The target is threonine synthase from Acidilobus.

Target sequence: MIALSECRLTCPRCGYEAQEGELRCPRCGSFLAYACHRLRWTVRRDVPSMWRYAGMLAFRPVRLATAGEGYTPVVRLGPVLAKLETRNPTGSYADRASSALVSGLVRDVYRVSYSIDFGPSMAFYAGLVGAHTVVYARPEELDPFDTVNLARLGASFDFTGRPELTYENQYTIEGLKTISYEIVEQMPRADRVFVPASTGLLAFAMRKGFREAAESAGASEPELVAVSVRGSAEPPTLDLLRDIKRVYVGAEEVTKAMVSLARRGIYARPLAAAAYSVAEAEEGIVVITGGLRRPGLSRRGSELRQKVIEVLARLGRDVTAYEVWEQLMGYTLRGVYKALEALEEEGVVCVNALLRGRRKVRTYRLCNIGKT

Starting minibinder sequence: MTKPELIAGLVEFFLQAEGVLQLGLRADPSDETRREAERDLREIHREFSRNAAREGLDFGAALRRAKQ

This is the structural model for those sequences.
């Protein structure tokens, strides 16, 4: 992996240069973002996730919290090309943000502001590494489906306190920008990209990603078009997006787009449907950020992965999947194999071969990957 | 946010979460789905109760009152 030699953490609003570890600008309270120079276009083409771009990220991950998110397909939906962020592990683009955040900023407990999709995504990704998530919200901000998923993932709620992290931070921006790198690879001649804009952070991050690809690989920069629903609150990032065309869509067009997408089997959230309605000109790509239906999330699967790690740590030697399973109650051997295979793919568990009589058997132990 | 607003919001949203789980149970009325829904509701109730108790409020009592 090639680390960038000239990335600086800065306030995008006032220009404050932050020290490593700061999360918000002390002058104006804004989120921070990395500004990088002399990027080299570095892509691991053998990695089928957003982590193919690890060499393009402004931070060096201290661990890898991944479930194969990113590198999502571009498909034709009627007259429109769609970047399907619904094909991420928790069903939304937020998985890129959560994977980057958990991989780059180590916490035992992630205390994050709730936002739709980001809340359950954070709980899922923190769970992959044995960390806990507390979501900070007012009750009226919660989405009922997210609430059920947060409960299933074992997250805590806090309705009166203050979070350490909001959705807007330097790590989530780095994860989200990888959508742009993928579009550069998948559709190098794309002229326009239509992006749903609630907070505007996705548009901000994607502009960053396209500019970086242009500077490092000579890629063309498509026009970004930020799409919002007329009458909704203005994005808090509006002052940072003055160079991005903004389009507002009325409720009638949103409803028509939702029906149209549903007939094609896509149950898009209203904002993604709004972006689709604008993109119906056949020359652009729409980012379908998330759907109304999401994959069921499982606390039991996340618990199993954590328990497997604990068993391997306790045993302290090379062991078979069967030996790990013997230490666990209420899990299947097949489930234990799947957890060990996932942990191996993530670089948490190392595999060896051991002769047992005449058979070779796979044995597992925790990897000694640096001194994390 | 005032204490009355907090407890009313928690009750209202618990009822919405209950509704989501009931829709899931109607789609798949198996014993497994029912047990999962009951576990999910207990977890949400515990979290909402814990948050209410920190402010000196009784979520369970408020929820029972709302269901009368």
């Amino acid at each position: 992996m090639i680390a960038l030699s000239e990335c600086r953490l800065t306030c995008p609003r006032c220009g404050y240069e932050a020290q490593e570890g700061e999360l918000r600008c002390p002058r104006c309270g804004s989120f921070l973002a990395y500004a990088c120079h002399r990027l080299r276009w570095t892509v691991r083409r053998d990695v089928p996730s957003m982590w193919r771009y690890a060499g393009m990220l402004a931070f060096r991950p201290v661990r890898l919290a991944t479930a194969g998110e990113g590198y999502t397909p571009v498909v034709r939906l009627g007259p429109v090309l769609a970047k399907l962020e619904t094909r991420n592990p928790t069903g939304s683009y937020a998985d890129r943000a959560s994977s980057a955040l958990v991989s780059g900023l180590v916490r035992d407990v992630y205390r994050v502001s709730y936002s739709i999709d980001f809340g359950p995504s954070m709980a899922f990704y923190a769970g992959l590494v044995g960390a806990h998530t507390v979501v900070y919200a007012r009750p009226e901000e919660l989405d009922p489906f997210d609430t059920v998923n947060l409960a299933r993932l074992g997250a805590s709620f806090d309705f009166t306190g203050r979070p350490e992290l909001t959705y807007e931070n330097q790590y989530t921006i780095e994860g989200l920008k990888t959508i742009s790198y993928e579009i550069v690879e998948q559709m190098p001649r794309a002229d326009r990209v239509f992006v749903p804009a609630s907070t505007g952070l996705l548009a901000f991050a994607m502009r960053k990603g396209f500019r970086e690809a242009a500077e490092s690989a000579g890629a063309s920069e498509p026009e970004l078009v930020a799409v919002s629903v007329r009458g909704s609150a203005e994005p808090p990032t509006l002052d940072l997006l003055r160079d991005i065309k903004r389009v507002y869509v009325g409720a009638e067009e949103v409803t028509k787009a939702m029906v149209s997408l549903a007939r094609r089997g896509i149950y898009a959230r209203p904002l993604a449907a709004a972006a689709y309605s604008v993109a119906e000109a056949e020359e652009g790509i729409v980012v379908i950020t998330g759907g109304l239906r999401r994959p069921g999330l499982s606390r039991r699967g996340s618990e199993l992965r954590q328990k497997v790690i604990e068993v391997l740590a306790r045993l302290g030697r090379d062991v078979t999947a069967y030996e790990v399973w013997e230490q666990l109650m209420g899990y299947t051997l097949r489930g234990v194999y799947k957890a060990l295979e996932a942990l191996e793919e993530e670089g948490v568990v190392c595999v060896n071969a051991l002769l047992r009589g005449r058979r070779k058997v796979r044995t597992y132990r925790l990897c000694n990957i640096g001194k994390t | 946010m005032t204490k009355p607003e907090l407890i009313a919001g928690l009750v209202e949203f618990f009822l919405q979460a209950e509704g989501v789980l009931q829709l899931g149970l109607r789609a798949d009325p198996s014993d497994e789905t029912r047990r999962e829904a009951e576990r999910d509701l207990r977890e949400i109730h515990r979290e909402f109760s814990r948050n209410a108790a920190r402010e000196g409020l009784d979520f369970g009592a408020a929820l029972r009152r709302a269901k009368q």

All structures and effects on binding are computed predictions, untested by experiment.

The first mutant places N51R in helix 2 of the starting template, where N51 hydrogen-bonds to the backbone of target F157 and F159 and rests against F159. It comes out far behind in the prediction. No reliable bound arrangement emerges, possibly because arginine is too long to sit so near the target backbone.

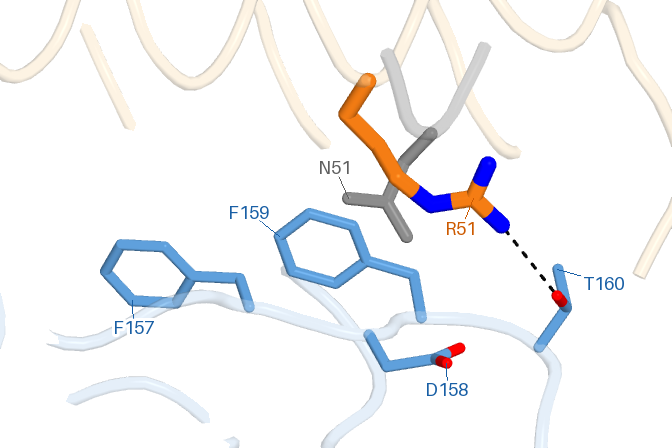
N51R near target F157, D158, F159 and T160, with the old side chain gray, the new one orange and target residues blue. Dashes in these pictures mark polar contacts in a single prediction; only those that persist from model to model count as bonds in the text.

G24E adds a side chain at a helix 1 position with no consistent target contact. The modelled interface improves, and the mutation enters the template. E24 forms a salt bridge with target R152, and this added charge pairing probably explains the gain.

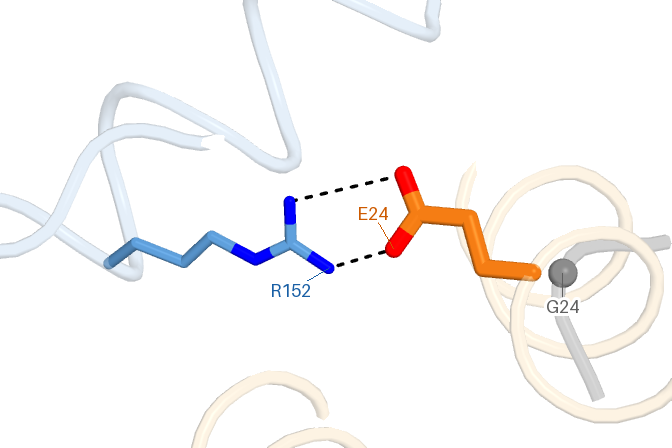
G24E beside target R152.

L21F enlarges a helix 1 leucine that touches target V148. This mutant underperforms in silico. F21 still meets V148, but binder I44 loses target T147, suggesting that the ring disturbs the neighboring fit.

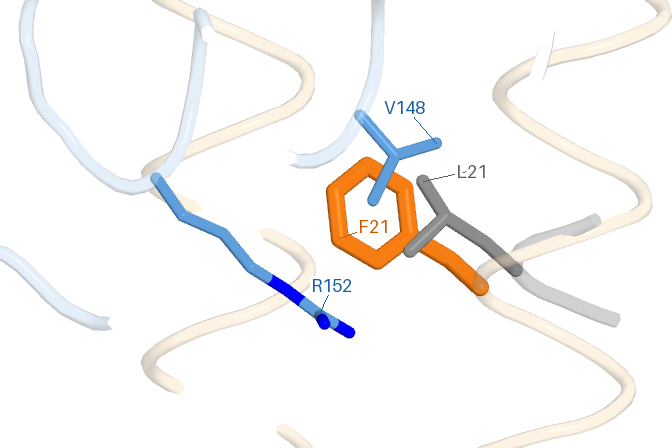
L21F with target V148 and R152.

A17Y replaces a helix 1 alanine that only grazes target P144, T147 and V148. The mutation is expected to hurt binding. Y17 contacts V148, while binder V20 and L21 lose that residue and Q16 loses P144. Tyrosine appears to crowd out its neighbors, a cost not offset by new contacts from binder L6 to target F159 and binder E36 to target R152.

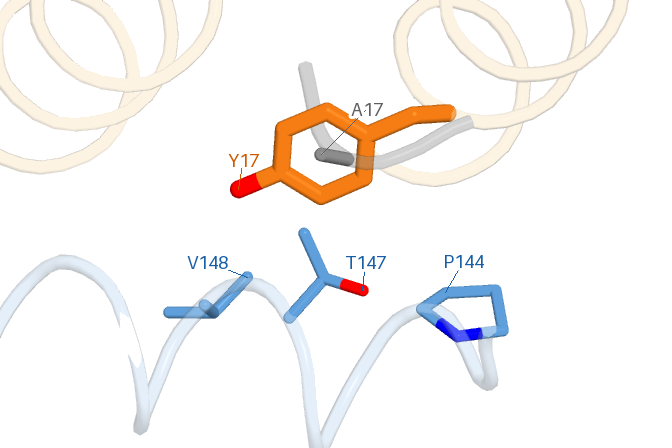
A17Y with target P144, T147 and V148.

In helix 2, E47H alters a glutamate that lies against target S156 and F157 and hydrogen-bonds to the F157 backbone. The modelled interface deteriorates sharply. H47 touches both residues but bonds to the backbone of target A155 instead, and binder R50 also loses its bond to F157. Glutamate may be the better partner for this strand's backbone.

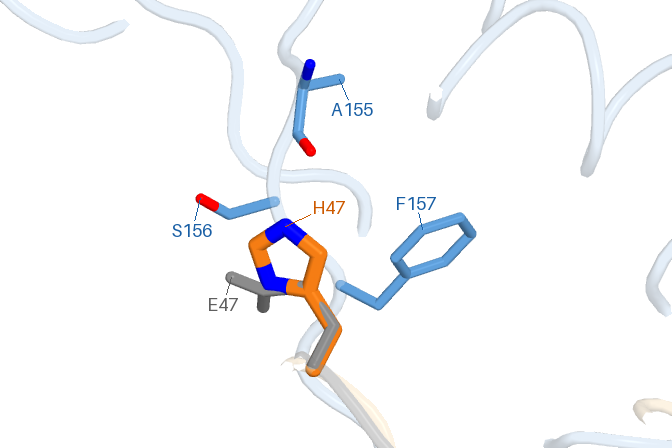
E47H with target A155, S156 and F157.

E43Y changes a helix 2 residue in marginal contact with target A151. The mutant comes out far ahead in the prediction and becomes the template. Y43 lies across target A151, G154 and A155 and hydrogen-bonds to the G154 and A155 backbone. These small residues likely leave room for the ring while exposing backbone to its hydroxyl.

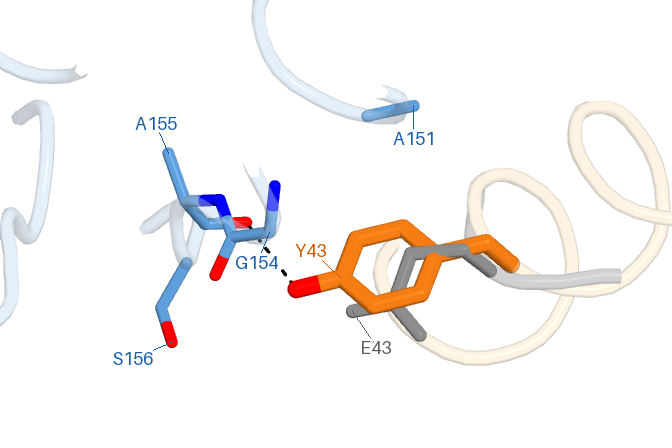
E43Y with target A151, G154, A155 and S156.

D40W replaces the helix 2 aspartate that sits against target R152 in a salt bridge. It underperforms the template in silico. W40 touches target A151 and R152, but the bridge is gone and binder Y43 no longer rests on target A155. The larger surface apparently cannot repay these losses.

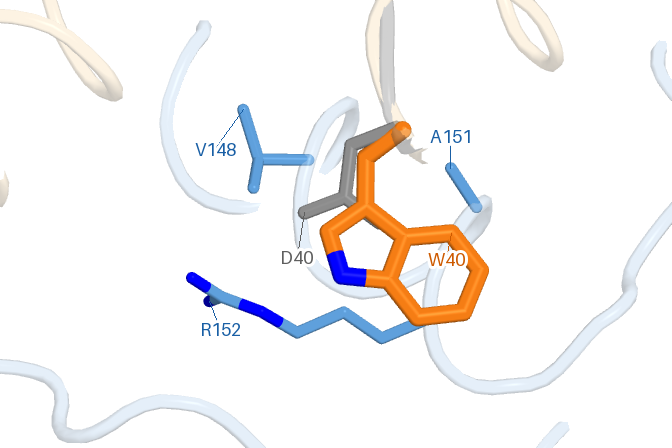
D40W with target V148, A151 and R152.

N51V puts a branched, nonpolar residue in place of the helix 2 asparagine bonded to the backbone of target F157 and F159. It is expected to hurt binding severely. V51 touches F159 without either bond, and binder A17 loses target T147. Valine's branching, generally unfavorable in helices, may fit poorly against a backbone to which it offers no polar partner.

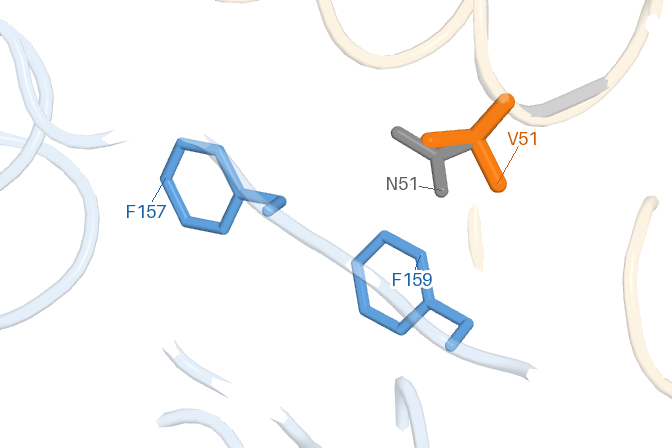
N51V with target F157 and F159, the old binder superposed on the new pose.

F13L shrinks a helix 1 side chain that contacts target P139 and E140. This mutant outperforms in silico and is carried forward. L13 reaches target P139, L142, T147 and F159, although binder A17 and I44 lose T147. Leucine seems to settle into this largely nonpolar patch better than a rigid ring.

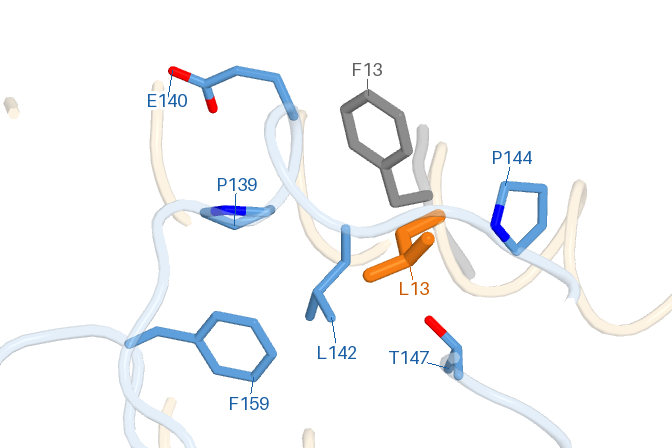
F13L with target P139, E140, L142, P144, T147 and F159.

N51A removes the helix 2 amide that bonds to the backbone of target F157 and F159. The prediction is essentially unchanged, and the template keeps N51. A51 still touches F159, binder L6 gains contact with it, and binder R54 loses its salt bridge to target D158. The hydrogen bonds thus appear dispensable, pointing to size and shape as the trouble with arginine and valine.

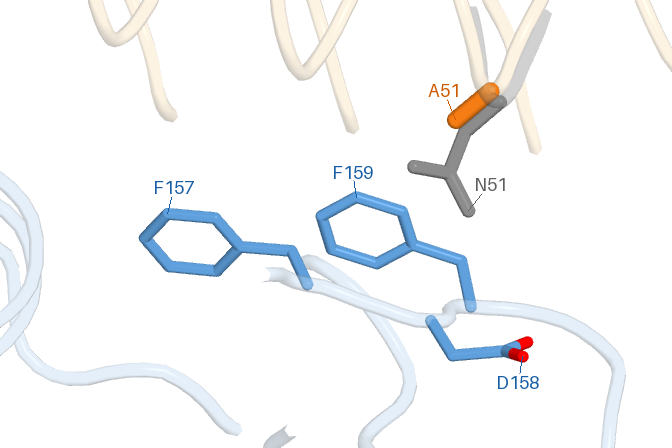
N51A with target F157, D158 and F159.

G9A adds a methyl group where helix 1 just brushes target P139. The mutant is about level in silico and is not retained. A9 makes firmer contact with the proline, but the added surface is perhaps too small to matter.

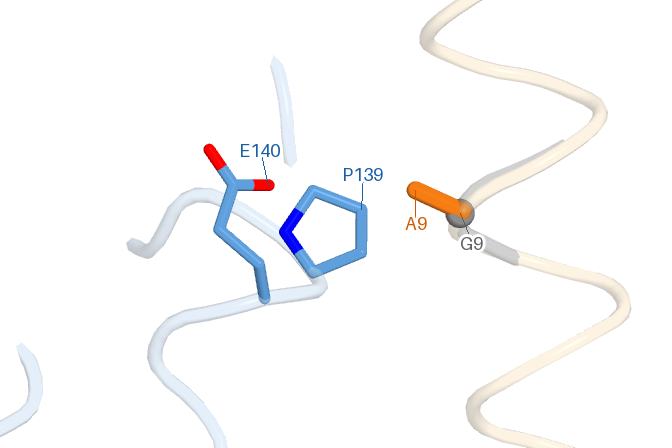
G9A with target P139 and E140, the old binder superposed on the new pose.

E24R reverses the charge of the helix 1 residue paired with target R152. The modelled interface deteriorates. R24 hydrogen-bonds to target N149 and touches target P295, but lies close to the positive R152. Repulsion in place of attraction likely outweighs these contacts, even though binder E36 now pairs with R152 and binder L6 meets target F159.

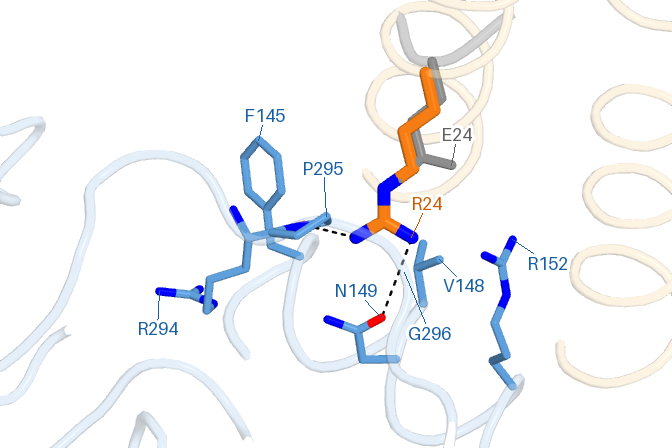
E24R with target F145, V148, N149, R152 and P295.

F48T removes a helix 2 ring that leans on target F157 and F159. Predicted binding hardly moves, and F48 stays. T48 has no persistent target contact, so the contacts do not explain why the loss is tolerated.

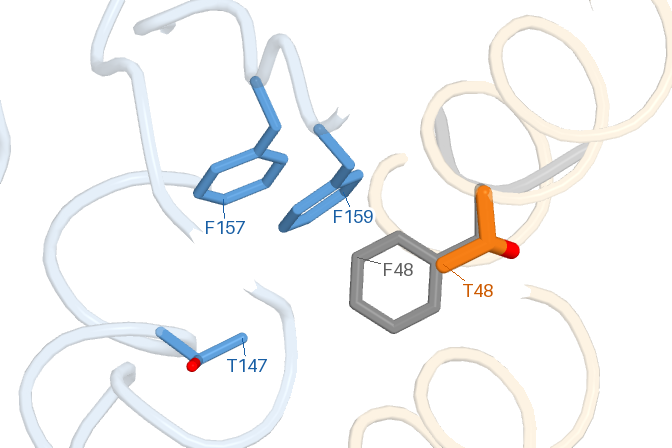
F48T with target T147, F157 and F159.

V20M lengthens a helix 1 residue touching target P144, F145 and V148. It comes out neither ahead nor behind in the prediction, leaving the template unchanged. M20 keeps P144 and F145 but loses V148. Gains elsewhere may compensate: binder L6, L13 and E36 engage target F159, P144 and R152, respectively.

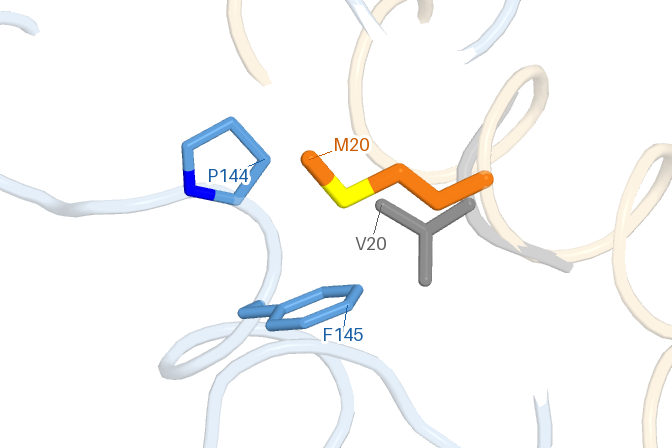
V20M with target P144 and F145, the old binder superposed on the new pose.

The best design overall is F13L+G24E+E43Y, which has a confidently modelled interface and far outperforms the start in silico.

Final sequence: MTKPELIAGLVELFLQAEGVLQLELRADPSDETRREAERDLRYIHREFSRNAAREGLDFGAALRRAKQ

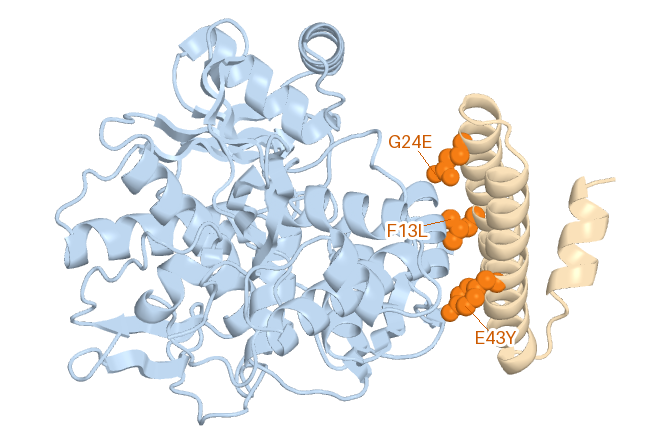
The final complex, with the target pale blue, the binder pale orange and the side chains of F13L+G24E+E43Y as orange spheres.

Against this target, the predictions favor aliphatic side chains on binder helix 1: leucine at 13 for the patch around target P139, L142, T147 and F159, and alanine at 17 and leucine at 21 near target V148. They favor acidic residues at binder 24 and 40 to pair with target R152. On helix 2, they favor side chains that engage the target backbone, with tyrosine at 43 over G154 and A155 and glutamate at 47 beside F157. Binder position 51 accepts asparagine or alanine, and positions 9, 20 and 48 tolerate the replacements tried. The models disfavor the aromatic residues tried at binder 13, 17, 21 and 40, a positive charge at 24 and, most strongly, histidine at 47 and arginine or valine at 51.